A binder for this site, on a translational machinery protein, has to cover a surface of mixed chemistry. Strands, loops and helices of the target place hydrophobic side chains beside charged groups and exposed backbone, and burying the first must be balanced against stripping water from the others.

Target sequence: MSFFHAVLLIDHHTAKILQFDAKQVEIETVFEKTLHTRQHNSEVRTEHEFFTEVCNALDGITEILVVGSHMAQADFRRNIEKHHAAVAKRVVGWETVDHPTDAQLVAFARHYFAEHEREAQSPPAE

The starting design, a helical minibinder of 92 residues: SNLTAEKFLALEREVRIELALFMKEFIETGDLKLEDRFFKKMKKKYSEEDFNTLLAFILFYFFAKNNLDPAYQESYKYMDEVLKAALKEAAQ

Here is the predicted structure of the unmutated complex.
Amino acid sequence: MSFFHAVLLIDHHTAKILQFDAKQVEIETVFEKTLHTRQHNSEVRTEHEFFTEVCNALDGITEILVVGSHMAQADFRRNIEKHHAAVAKRVVGWETVDHPTDAQLVAFARHYFAEHEREAQSPPAE
Amino acid sequence: SNLTAEKFLALEREVRIELALFMKEFIETGDLKLEDRFFKKMKKKYSEEDFNTLLAFILFYFFAKNNLDPAYQESYKYMDEVLKAALKEAAQ
């Protein structure tokens, strides 16, 4: 059995994606800026291209919690509602935290999806 | 098997012991200042890959602990045993 949950930490230049199943968490980073090569780069990626790459990295994820500044979330939300409806339907929450620390990420994992996953579950005993 | 725990077990002994000592105190106290100092220290001291392995272990430990699905509980209990084993090594 596997669970496909993600926490997306997003600003306008980077996205960090924490992907959880029953056996692991994986951390992926998507960058807004393009790689400069002699053959391919005289142009900076558009915001739309960045958000598309983020949505591609979220492919197959069942439930997504989006974390970020109010402005980054608003821009991402507008983009996915217009261009990535399948991803938009999988977002189960929006949390406003500007540039969350690693400690705040751990805090999200400690309380992750409690309101959205449980029908009759209780928190595990400590 | 727990793939995140296996990546942690592949780390150097010193790194595993540092995480285990931190986790023991953090689980007991919930001290966020302790957690912030630990992350800053480990980011300075170790590679990004090793740091990400440690962060992944901590994230998955708590995520799995809080999930009642038996597969997650099995993964959590294994990670708890791994931490206990590292603490025994630290006492030697």

All structures and binding effects described here are computed, and none is measured. Each variant is compared with the reference, the best design so far, and every mutation is in the binder.

Phe63→Tyr adds a hydroxyl to a ring on helix 4 that lies against the target's His5, Phe20 and Phe113. This variant is predicted to bind less avidly than the reference. No reliable bound arrangement emerges, so a penalty for burying the hydroxyl is only a plausible explanation.

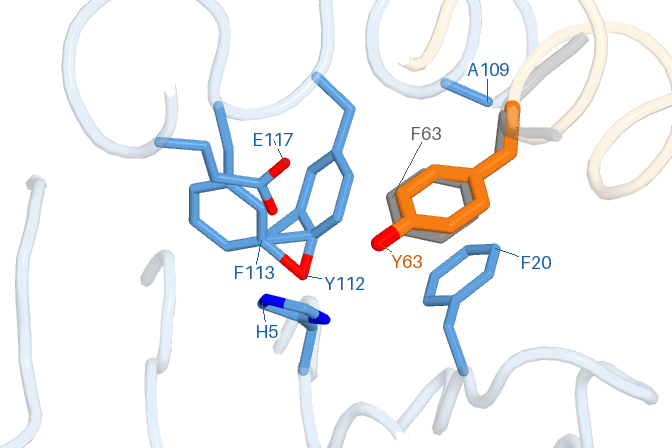
Phe63→Tyr overlaid on the reference pose near target His5, Phe20 and Phe113, with the old side chain gray, the new one orange and target residues blue. Throughout, dashed lines are the polar contacts of just the one model drawn; only those that persist from model to model count as bonds in the text.

Leu55→His changes a helix 4 residue that touches target Ile27 and Asp102. The predicted affinity trails that of the reference. The complex cannot be placed with confidence; a polar, flat imidazole may be a poor substitute for leucine beside the target's isoleucine.

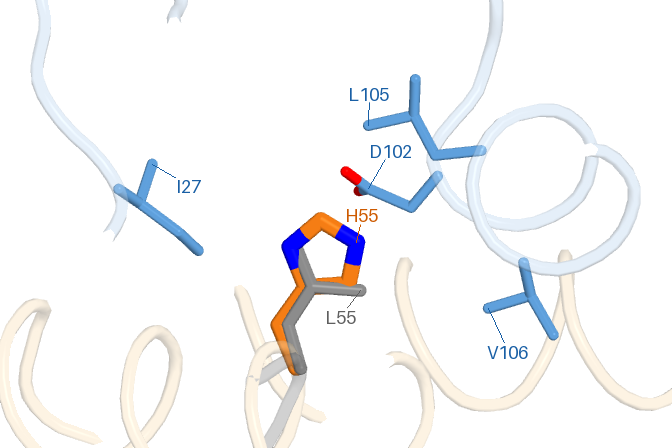
Leu55→His overlaid on the reference pose near target Ile27 and Asp102.

Phe60→Leu shrinks a helix 4 side chain spanning target Ala22 through Val25. If it is applied, binding is expected to go up, and this variant becomes the reference. Leucine keeps only target Ala22 and Lys23, while binder Glu35 gains a salt bridge to target Arg110 and binder Asp36 a hydrogen bond to target Thr101. Less bulk here may let the binder settle better elsewhere.

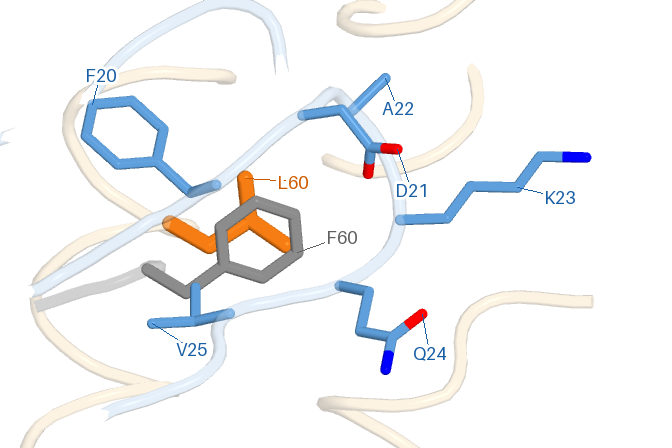
Phe60→Leu beside target Ala22, Lys23, Gln24 and Val25.

Phe51→Leu makes the same exchange earlier in helix 4, where the ring rests on target Asp102. With it applied, predicted binding is greatly reduced. Leucine makes no lasting target contact, and the polar links from binder Glu35 and Asp36 disappear. This position seems to need the ring's reach.

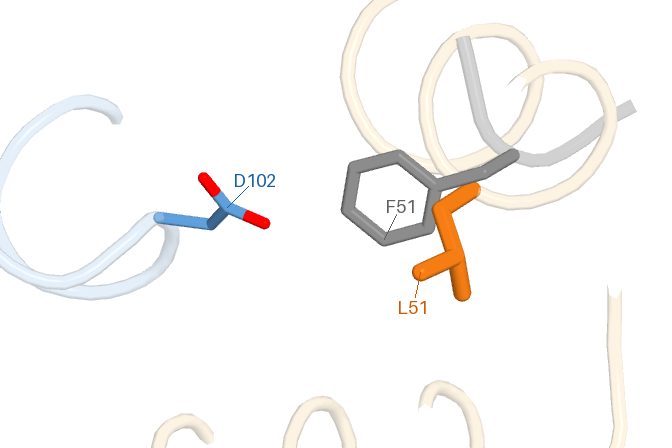
Phe51→Leu beside target Asp102.

Glu35→Ile removes a helix 3 carboxylate that touches target Ala103 and pairs with Arg110. The mutation weakens modelled binding. Isoleucine meets target Ala103 and Val106, but that packing apparently fails to offset losing the salt bridge and other contacts, including that of binder Phe51 with target Asp102.

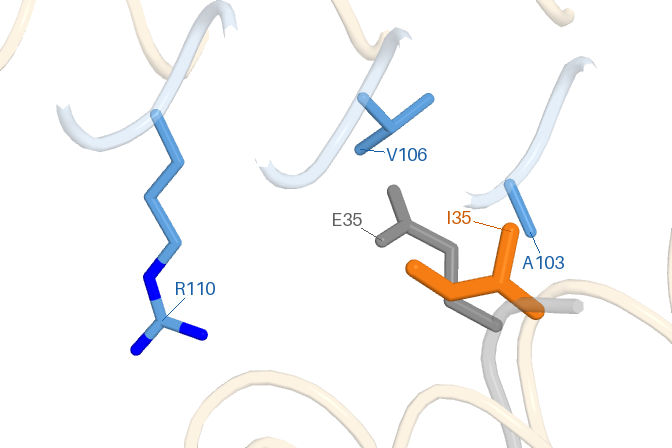
Glu35→Ile beside target Ala103, Val106 and Arg110.

Tyr72→Lys replaces a helix 5 ring lying on the target loop at Asp21 and Ala22. The variant is expected to bind far less avidly than the reference. It yields no dependable pose. Although lysine could in principle pair with the aspartate, the ring's broad surface probably matters more.

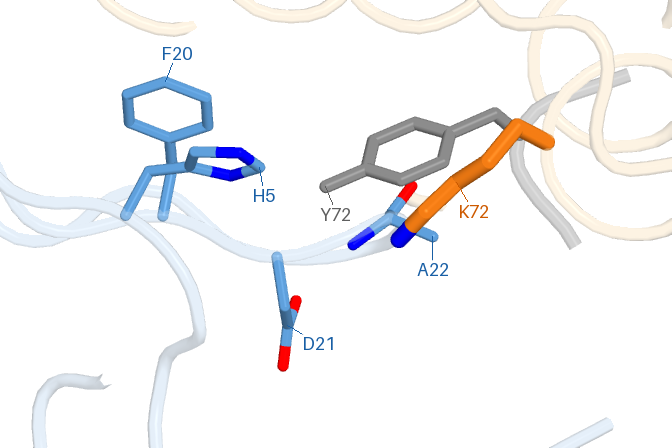
Tyr72→Lys overlaid on the reference pose near target Asp21 and Ala22.

Phe63→Ile returns to the ring that contacts target His5, Phe20 and Phe113. The computed affinity far exceeds that of the reference, and the mutation is carried forward. Isoleucine retains target Phe20 and trades the other two for Ala109 and Arg110. Together with the tyrosine result, this suggests a space better suited to a compact aliphatic group than to a ring.

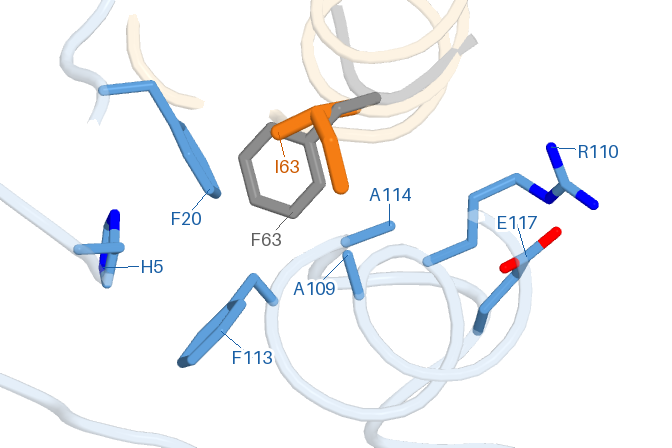
Phe63→Ile among target His5, Phe20, Ala109, Arg110 and Phe113.

Leu60→Arg puts a charge where leucine now touches target Ala22, Lys23 and Val25. If it is applied, binding is predicted to go down sharply. Arginine does pack on the target and forms hydrogen bonds to its backbone at Asp21 and Ala22, but these may not repay the cost of desolvating a charge. Like phenylalanine, it may also be too large.

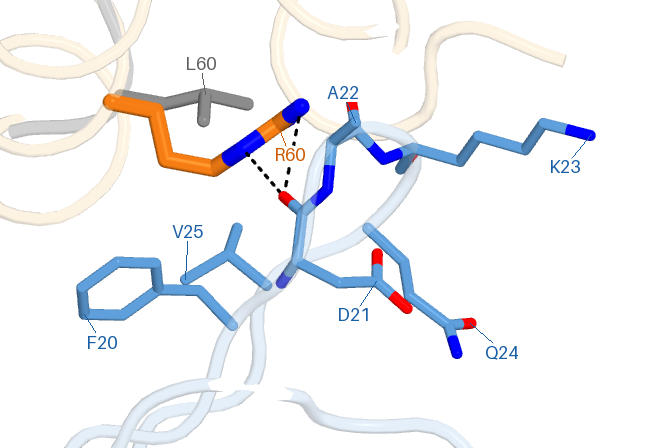
Leu60→Arg beside target Asp21, Ala22, Gln24 and Val25.

Ile58→Tyr enlarges a helix 4 residue that only grazes target Val106. With this change, predicted binding is roughly maintained, and the reference stands. Tyrosine contacts target Val106 and hydrogen-bonds to Arg110, while binder Phe39 loses its target contacts. The gain and loss plausibly cancel.

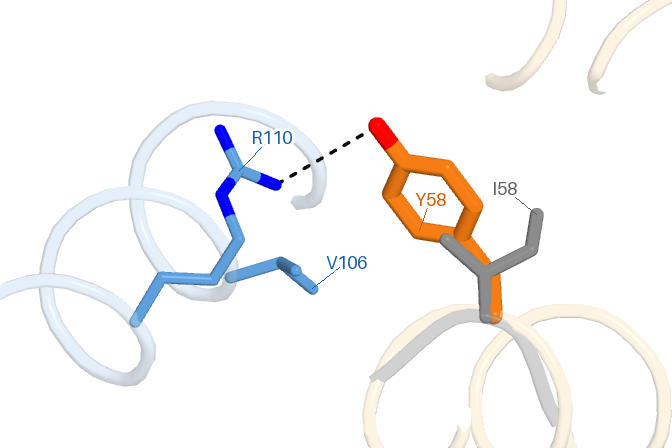
Ile58→Tyr beside target Val106 and Arg110.

Ser75→Tyr alters a helix 5 residue hydrogen-bonded to the backbone of target Ala22. The mutation greatly weakens computed binding. No trustworthy complex results. Both residues carry a hydroxyl, but tyrosine holds it much farther out, on a ring that probably does not fit.

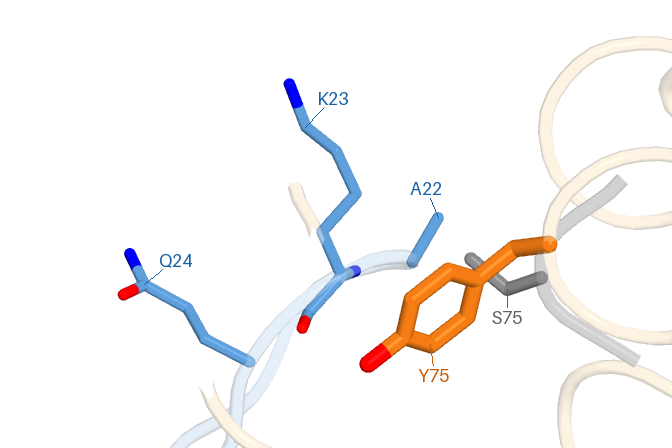
Ser75→Tyr overlaid on the reference pose near target Ala22, Lys23 and Gln24.

Leu59→Glu introduces an acid where helix 4 meets target Phe20 and Val25. This variant is expected to bind much less avidly than the reference. Its placement is uncertain, but a carboxylate among such nonpolar neighbours would presumably lose water without finding a partner.

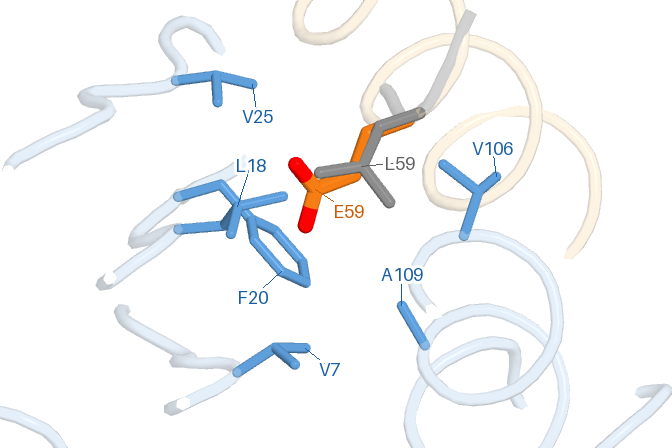
Leu59→Glu overlaid on the reference pose near target Phe20, Val25 and Val106.

Asp36→Thr changes the helix 3 residue that touches and hydrogen-bonds to target Thr101. The modelled affinity falls far behind that of the reference. With no reliable structure, the reason is conjecture: threonine may not reproduce the carboxylate's hydrogen bond, and its branching is unfavorable in helices.

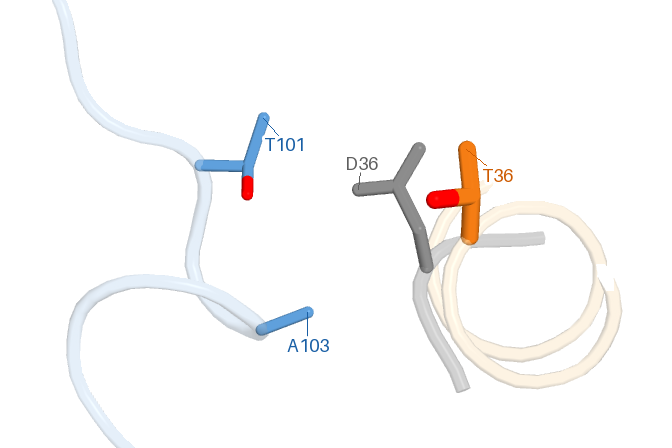
Asp36→Thr overlaid on the reference pose near target Thr101 and Ala103.

Phe39→Trp widens a helix 3 ring that covers target Asp102, Ala103 and Val106. If it is applied, binding is expected to go down. Tryptophan keeps the first two but misses Val106, and binder Glu35 leaves target Ala103. The larger ring seems to seat less well.

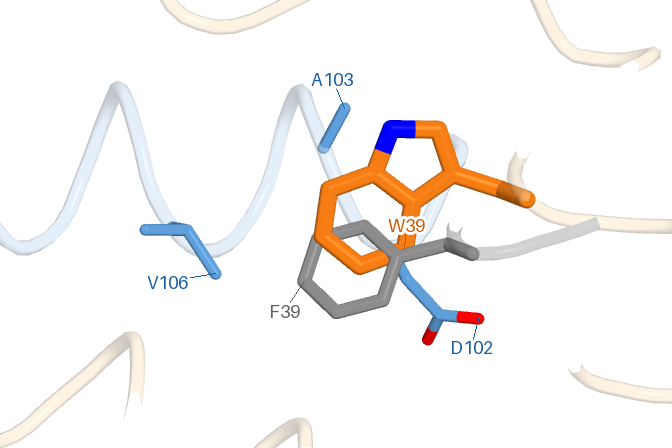
Phe39→Trp beside target Asp102, Ala103 and Val106.

Asn66→Glu lengthens and charges a helix 4 residue that just brushes target Ala114. With it applied, predicted binding is enhanced, making this variant the reference. Glutamate lies against target Ala114 and His116, and binder Leu55 regains contact with target Asp102. Added reach may be the reason, since the glutamate shows no salt bridge.

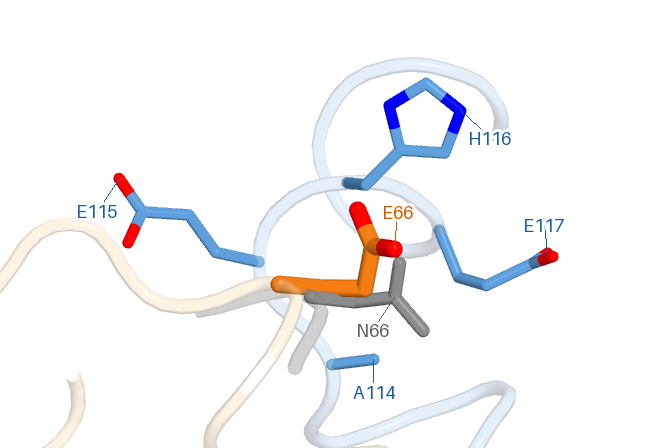
Asn66→Glu beside target Ala114 and His116.

Leu68→Lys places a positive charge at a loop position in marginal contact with target Glu115. The mutation leaves computed binding about as it is and is not kept. Lysine also merely skims the glutamate, so the opposite charges probably remain solvated.

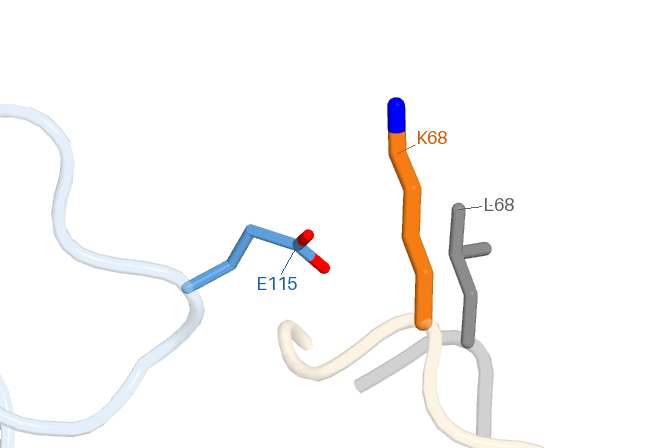
Leu68→Lys beside target Glu115.

Phe62→Met swaps a helix 4 ring resting on target Arg110 for a flexible chain. The variant is predicted to bind about as well as the reference, which stays. Methionine preserves that contact. Binder Phe26 and Glu35 let go of the arginine, perhaps compensated by binder Leu34 reaching target Ala103 and Val106.

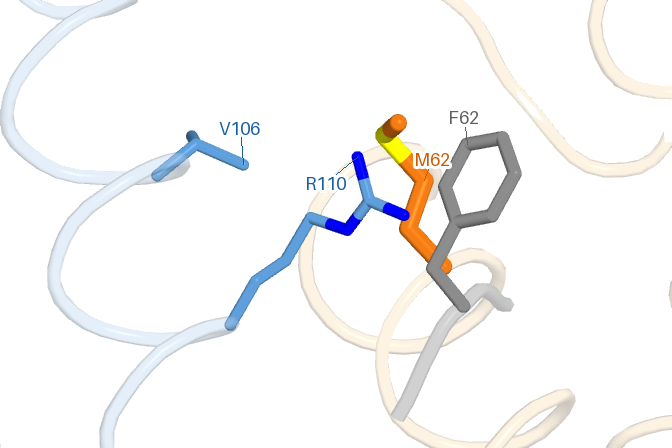
Phe62→Met beside target Val106 and Arg110.

Thr4→Gln changes a helix 1 residue that hydrogen-bonds to the target backbone at Lys23 and Val25. The predicted affinity roughly equals that of the reference, so threonine remains. Both bonds persist while contacts shift elsewhere. The bond to target Lys23 joins two backbones, which may help explain the tolerance.

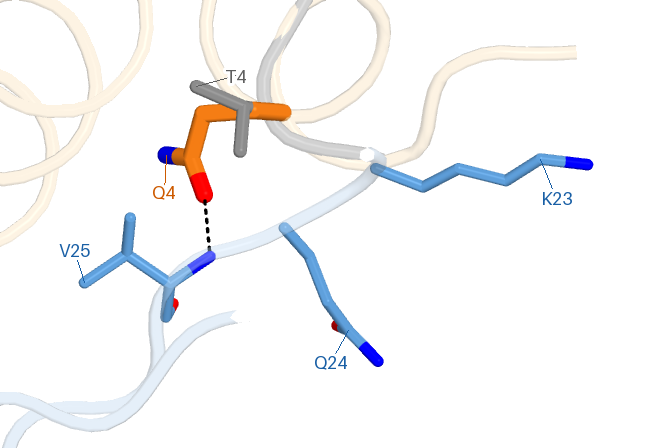
Thr4→Gln beside target Lys23, Gln24 and Val25.

The best design of the series combines Phe60→Leu, Phe63→Ile and Asn66→Glu, all on helix 4, and is predicted to bind far better than the start.

Its sequence: SNLTAEKFLALEREVRIELALFMKEFIETGDLKLEDRFFKKMKKKYSEEDFNTLLAFILLYFIAKENLDPAYQESYKYMDEVLKAALKEAAQ

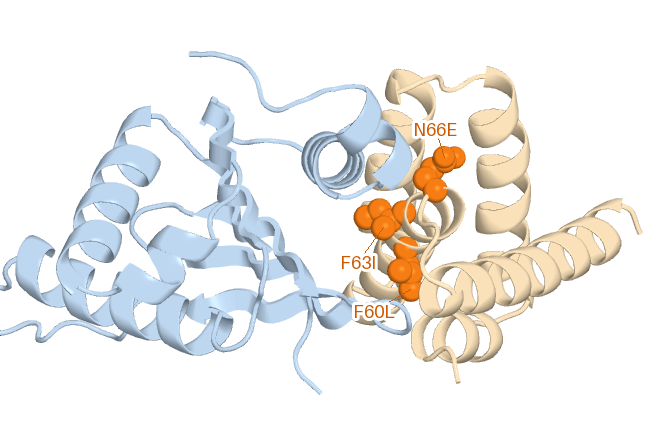
The final complex, with the target pale blue, the binder pale orange and binder Leu60, Ile63 and Glu66 as orange spheres.

For this target, the predictions favor medium-sized aliphatic side chains along helix 4: binder Leu55, Leu59, Leu60 and Ile63 together cover the surface around target Phe20, Val25, Val106 and Ala109. Around them, they favor phenylalanine at binder positions 39 and 51 near target Asp102, and binder Tyr72 and the small Ser75 against the target loop at Ala22. Acidic residues are preferred at binder positions 35, 36 and 66, facing target Arg110, Thr101 and His116 respectively, although the salt bridge from position 35 can be lost without a net cost when other contacts form.

Binder positions 4, 58, 62 and 68 tolerate the one substitution tried at each. The predictions argue against polar or charged groups in the aliphatic patch, extra bulk at 39, 60, 63 or 75, and removing the rings at 51 or 72.